How does a small protein get a grip on a surface that is part strand, part helix and part loop? This site on a STAS domain-containing protein from Pseudonocardia mixes greasy side chains with charges and polar backbone, so a binder must cover the former without leaving the latter short of partners. All binding effects and structures described here come from a structure prediction model, not from experiments.

The target sequence: MTHPHDGTTVIRTRGHLDSASGGRLLRLLDAEIEMARTGHRRLDIVVIDVSASDTISRGGPEALGHALHACSRRRIGFAVAGTFDLRFLSPAAQRRLAALTWYPTVEVAITSVTGRR

The starting minibinder, 88 residues long: MPPPIRWIIHTFDDLRAHLRRLAEAAGDEDAEATIEEAVAKAREGDSEAPLAEYRGPRYRIGNLELIVRRRRDLGIIELFVYPLPKPQ

Predicted structure:
Amino acid sequence: MTHPHDGTTVIRTRGHLDSASGGRLLRLLDAEIEMARTGHRRLDIVVIDVSASDTISRGGPEALGHALHACSRRRIGFAVAGTFDLRFLSPAAQRRLAALTWYPTVEVAITSVTGRR
Amino acid sequence: MPPPIRWIIHTFDDLRAHLRRLAEAAGDEDAEATIEEAVAKAREGDSEAPLAEYRGPRYRIGNLELIVRRRRDLGIIELFVYPLPKPQ
């Protein structure tokens, strides 16, 4: 997890994003949201960087959807960046992932969401 | 058919780099001509019609079907990717 700009949190996934690693992602996100809620840190946008992951599989798409929902309730921007192996997605996984906003890189995501050019 | 995964992209160089990463992840070693055709299509601009009404070219990289279009109203390039079921 990194904070490349004030108000920006980047969480990088690695290997397989599934139920287990998705749960870890959500616990990390919850901690970041709590830091912002209590005034300890500014949080305007979360970017999930999947570029170091090979696959997003069972449980992973759901975890990303939960992350989006958690951010939306708090008016926090949310984006996903990178590519992964798309060869084996179920229709349900594809539907969940298609509901997210994707960018090719973290830099593009931050630029797009914050309006900085 | 489930909806495609949509990437928002700002430049043609970023589109090319992203398509190369998709090809690598899909195991398609022969995608360069297709990538350059898709980038050339993005440079031309495209229809703002709803995706369901899209009638332009569709590109294939590995098991992925791709639609690329330029949204001049938004200053972006949209890449839509339909992962096709494996035939095996």

Each variant is made from and compared with the incumbent, the best design so far. Residues belong to the binder unless labelled as the target's.

What happens with R6→W in the first strand and A26→Y in the first helix?

Prediction: Binding is expected to drop sharply. R6 only grazes target W102, and A26 target R87. With two large rings in their place, no reliable bound arrangement emerges. Crowding is plausible, though either edit could be responsible.

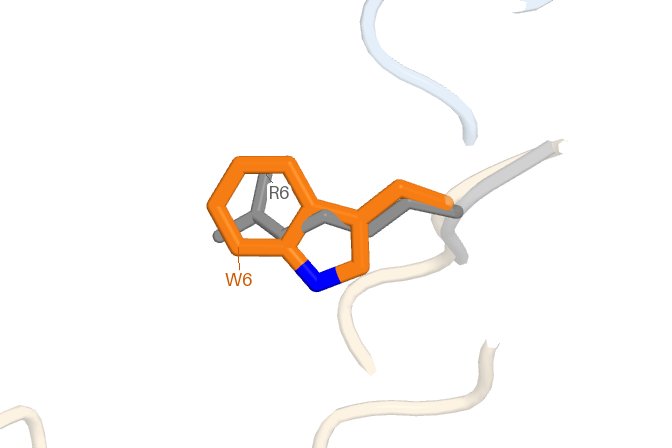
R6→W on the incumbent's pose, with the old side chain gray, the new one orange and no target residue (blue in other close-ups) near enough to draw. The close-ups each come from a single predicted structure, whose polar contacts are dashed; some don't hold up in repeat predictions, and the text doesn't count them.

What about I5→E in the first strand, with L22→V in the first helix?

Prediction: The pair is predicted to diminish binding greatly. I5 rests against target L97 and W102, while L22 brushes target T83 and L86. The variant has no convincing placement, perhaps because burying glutamate's charge against greasy residues is costly.

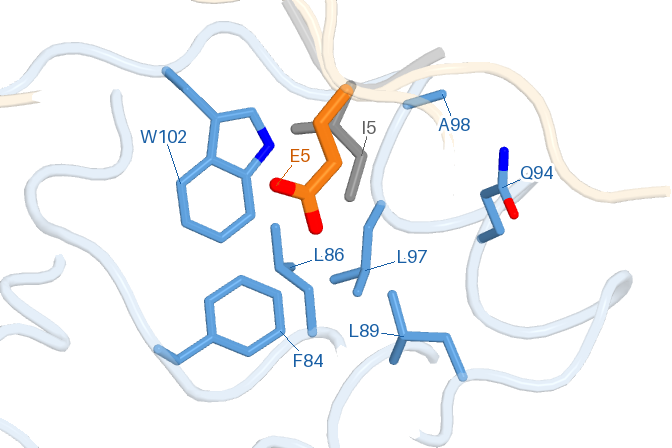
I5→E on the incumbent's pose, near target L86, L97 and W102.

How do I8→N in the strand and R21→Y in the helix fare?

Prediction: Modelled binding is much reduced. N8 keeps the backbone hydrogen bond to target W102 and the contact with target Y103, but loses target T101. Y21 meets target T83 more fully than arginine does, and H18 gains a hydrogen bond there. These contacts do not readily explain so large a drop.

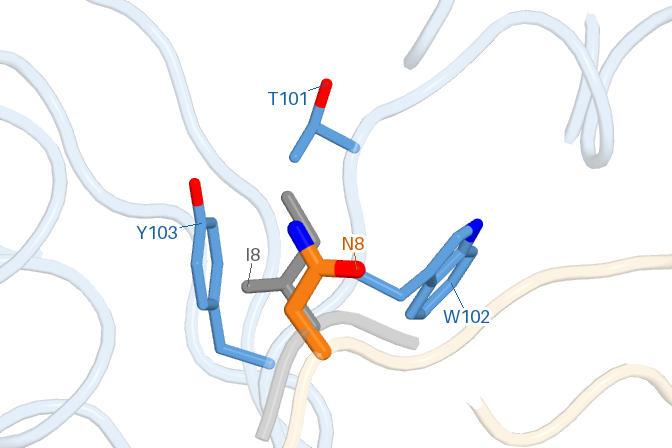
I8→N beside target T101, W102 and Y103.

What follows from P2→D in the opening loop and L64→Y in the third strand?

Prediction: Computed binding is reduced, and the binder sits differently. P2 lies against target P91 and Q94, whereas D2 merely skims target H3. Y64 has no lasting contact to replace leucine's with target L86.

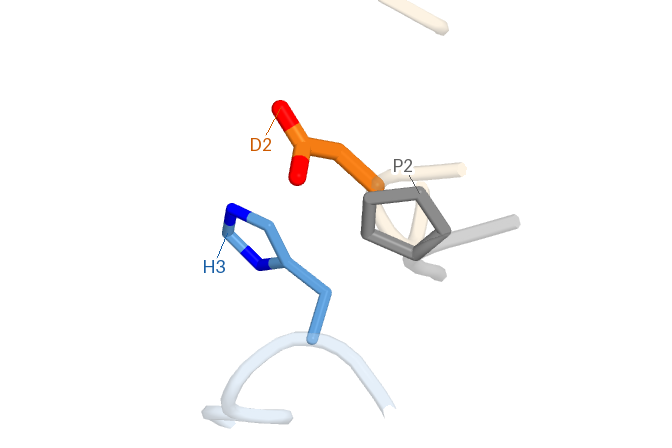
P2→D near target H3, with the old binder laid onto the new pose.

And L64→Q together with V81→W in the fourth strand?

Prediction: A large loss of binding is predicted. Both original side chains press on target L86, and the variant finds no dependable fit. Glutamine may be too polar for this greasy spot, tryptophan too large, or both.

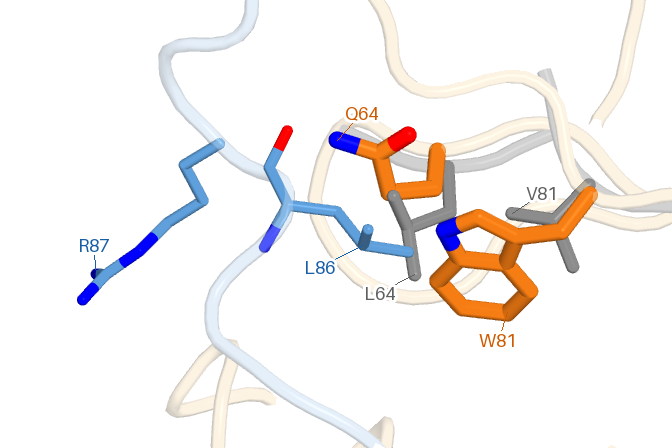
V81→W and L64→Q on the incumbent's pose, by target L86 and R87.

What do the neighbouring edits W7→K and I8→F do?

Prediction: They are predicted to diminish binding severely. W7 hydrogen-bonds to the backbone of target G82 and touches target T83, W102, Y103 and P104, while I8 lies on target T101 and Y103. No credible complex remains. Lysine probably cannot replace that broad ring, though F8 may contribute.

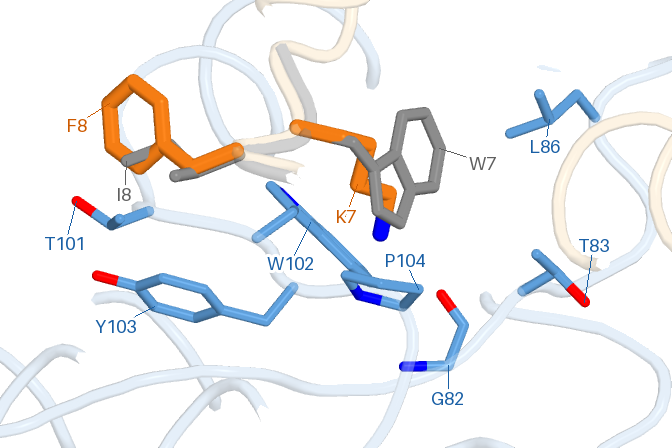
W7→K and I8→F on the incumbent's pose, among target G82, T83 and T101 to P104.

How does the binder take P4→H in the opening loop with L22→W?

Prediction: Expected binding falls steeply, with no trustworthy placement. P4 has only glancing contact with target Q94 and A98, as L22 does with target T83 and L86. Light contact need not mean room for a ring, and losing proline may also loosen the loop.

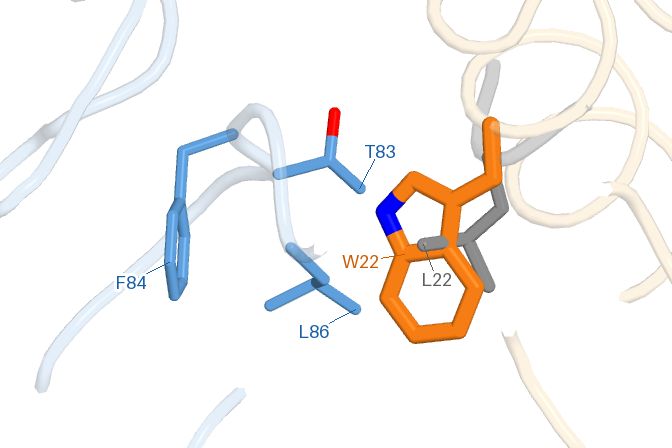
L22→W on the incumbent's pose, near target T83, F84 and L86.

What if R21→D accompanies L64→F?

Prediction: Modelled binding is greatly reduced. R21 skims target T83, P104 and T105, and L64 leans on target L86. The variant cannot be placed reliably, so the effects of reversing one charge and enlarging one side chain remain unclear.

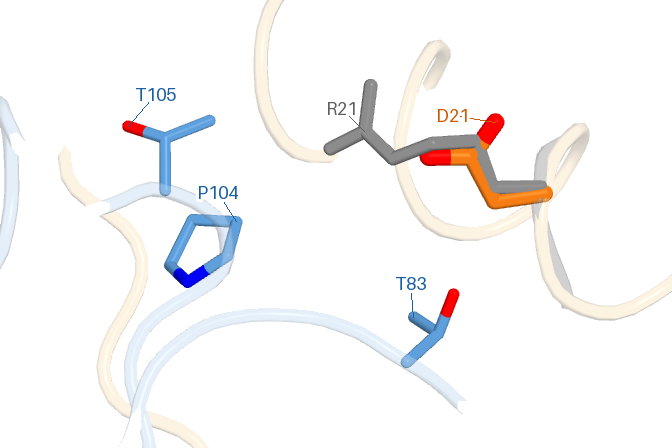
R21→D on the incumbent's pose, beside target T83, P104 and T105.

What comes of A26→Y with Y82→F in the fourth strand?

Prediction: This is predicted to diminish binding heavily, leaving no settled complex. A26 grazes target R87, and Y82 target Q94. Both variants containing Y26 fare badly, which suggests, without proving, that position 26 has little room.

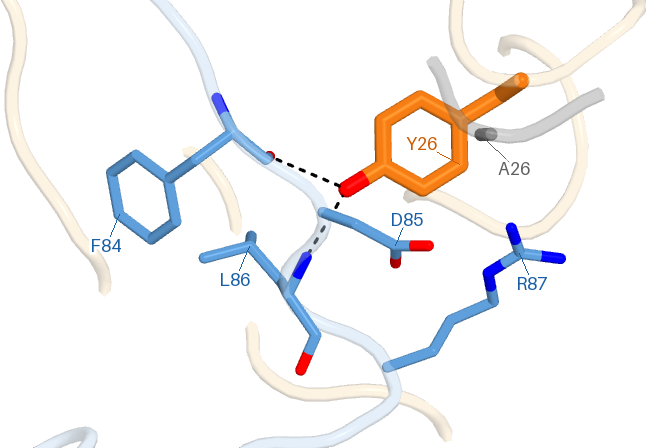
A26→Y beside target F84, D85, L86 and R87.

What about two valines, R21→V in the helix and P83→V in the fourth strand?

Prediction: The edits are predicted to boost binding, and both pass into the new incumbent. V21 settles against target T83, while V83 keeps proline's contacts with target L86 and Q94. R6 gains a backbone hydrogen bond with target W102 and N63 bonds to the backbone of target R87, although P3 loses its bond to target Q94. Valine suits a strand better than proline and may steady the sheet, but neither edit can claim sole credit.

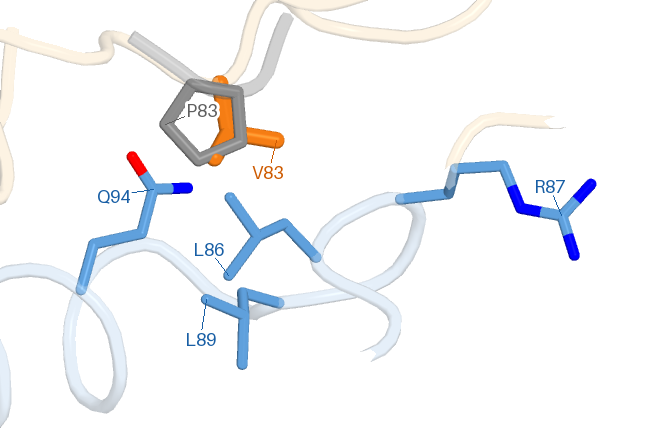
P83→V among target L86, R87, L89 and Q94.

How do A25→L in the helix and G62→A in a loop compare?

Prediction: Computed binding is improved, making this variant the incumbent. L25 reaches across target T83, F84 and D85, and the backbone hydrogen bond to target R87 shifts from residue 25 to A26. W7 and V81 gain contact with target L86. A62 just brushes target R87, where glycine has no steady contact. Leucine's extra coverage seems the likelier cause, though it is not tested alone.

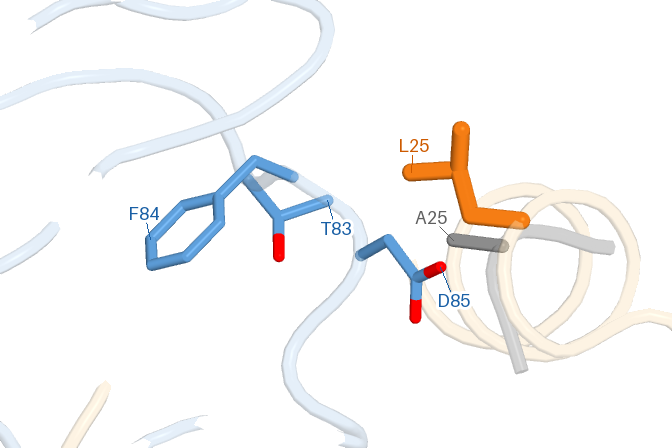
A25→L beside target T83, F84 and D85.

What is the effect of I5→T with A26→I?

Prediction: Binding is expected to weaken dramatically, and no reliable fit is found. Threonine offers target L97 and W102 less greasy surface than I5 does, and isoleucine may crowd the spot where A26 bonds to target R87. Both readings agree with the earlier variants at these positions.

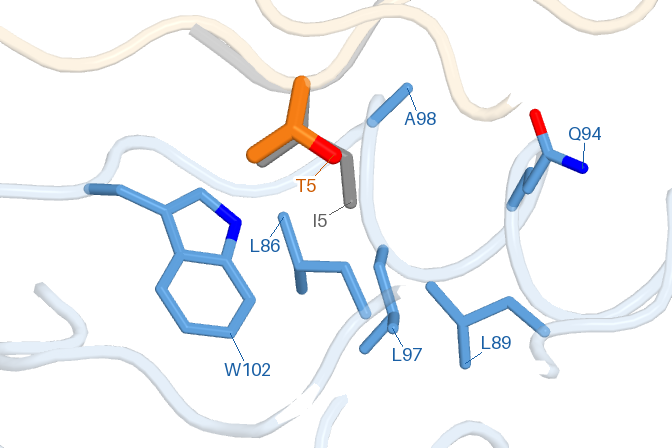
I5→T on the incumbent's pose, near target L86, L97 and W102.

What about H18→I in the helix and K86→L in the tail?

Prediction: Modelled binding is essentially unchanged, so the incumbent stays. I18 takes over histidine's contacts with target T83 and P104, and the binder's new L86 still meets target F88. W7 loses target P104 and H10 loses target T111, with little apparent net cost.

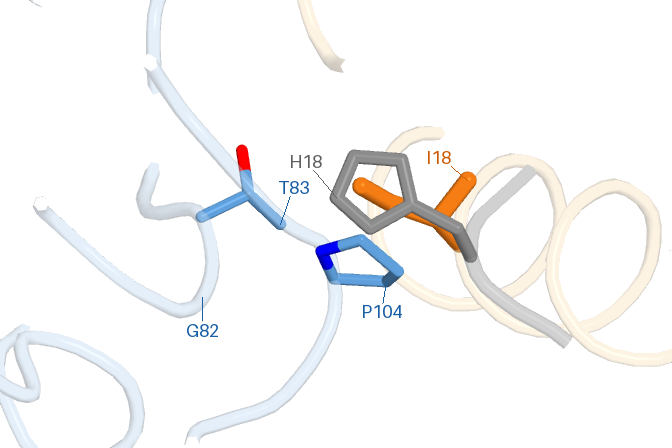
H18→I beside target G82, T83 and P104.

Where do I8→E and K86→F lead?

Prediction: Expected binding holds about level, and neither edit is kept. E8 gives up target T101 but retains target W102 and Y103, adding a hydrogen bond to target S112 and a salt bridge with target R116. F86 touches target R87 as well as F88. The new polar bonds may only repay the cost of stripping water from glutamate.

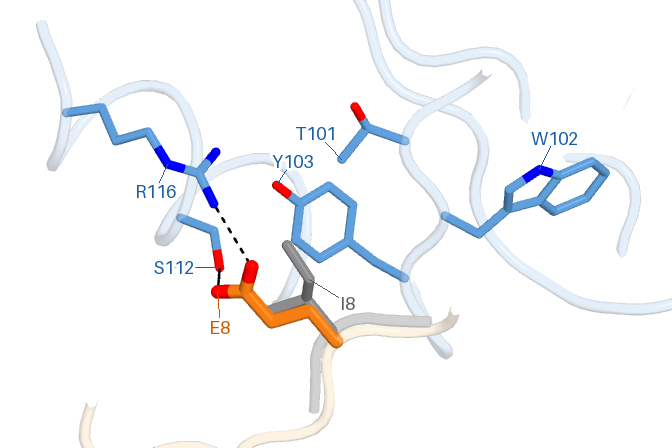
I8→E with target T101, W102, Y103, S112 and R116.

How about H18→F with Y59→F in the second strand?

Prediction: Little change in binding is predicted, and the incumbent stands. F18 covers target T83 and P104 as histidine does, while neither residue at 59 makes lasting target contact. A few contacts lapse, including R6's backbone bond to target W102.

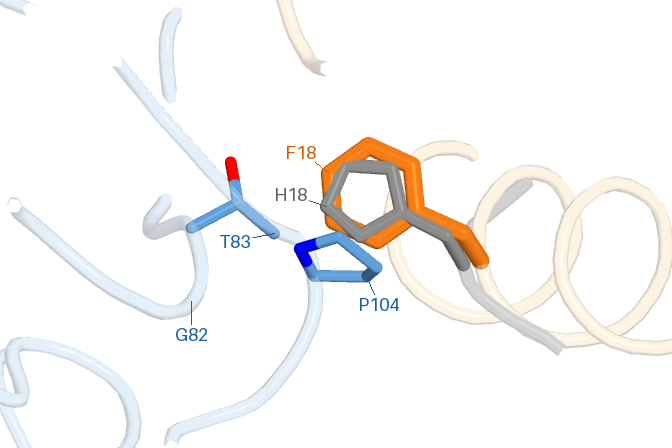
H18→F beside target G82, T83 and P104.

What happens when I8→R is paired with H18→Y?

Prediction: Computed binding is strongly reduced. R8 preserves isoleucine's contacts, and Y18 even adds hydrogen bonds to the backbone of target G82 and T83. R6's bond to target W102 and W7's contact with target P104 disappear, but each also lapses in a neutral variant, so the contacts explain little. Repulsion between R8 and target R116 is one possibility.

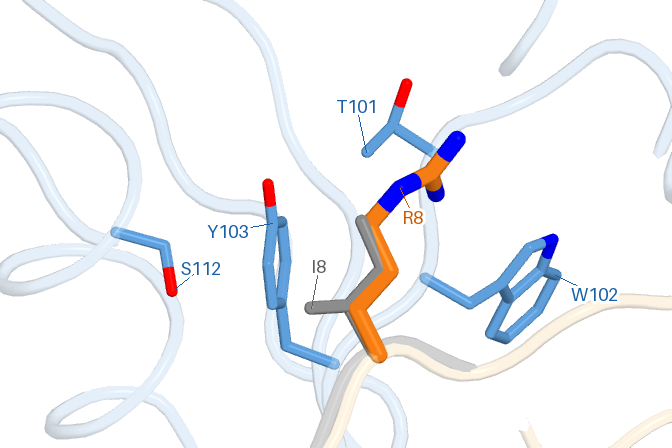
I8→R with target T101, W102, Y103 and S112.

What do L22→V and L64→K do together?

Prediction: They are predicted to diminish binding substantially. In the incumbent, both leucines touch target L86, and L22 also meets target T83. V22 makes no steady contact, and K64 only grazes target R87. W7 also loses target L86, although I5 picks it up. The likely cost is a disrupted greasy pocket around that target leucine.

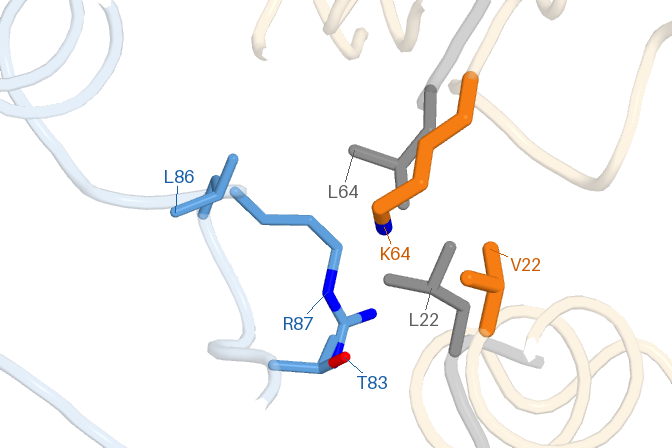
L22→V and L64→K near target T83, L86 and R87.

The best design overall carries R21→V, A25→L, G62→A and P83→V, and its predicted binding is greatly improved over the start, with a confidently modelled interface.

Its sequence: MPPPIRWIIHTFDDLRAHLRVLAELAGDEDAEATIEEAVAKAREGDSEAPLAEYRGPRYRIANLELIVRRRRDLGIIELFVYVLPKPQ

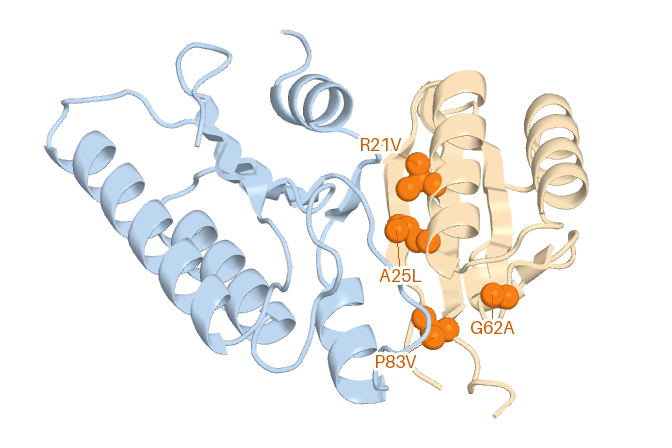
The final complex, with the target pale blue, the binder pale orange and side chains that differ from the start as orange spheres.

For this target, the predictions favor a strand that pairs with the backbone of target W102 through residues 6 and 8. Along it, they favor a greasy I5 against target L97 and W102 and a broad W7 that also bonds to target G82, followed by H10 bonding to target S112. Around target L86, they favor medium aliphatic side chains at 22, 64, 81 and 83, with V21 and L25 covering target T83 and a small A26 beside target R87.

Positions 18 and 86 appear to accept isoleucine or phenylalanine, and leucine or phenylalanine, respectively, and position 8 suits isoleucine or glutamate. Because the edits come in pairs, the cautions are inferences: avoid polar residues at 5, lysine at 7, bulk at 26, and changes to the leucines at 22 and 64. Extra hydrogen bonds alone are no promise of better predicted binding.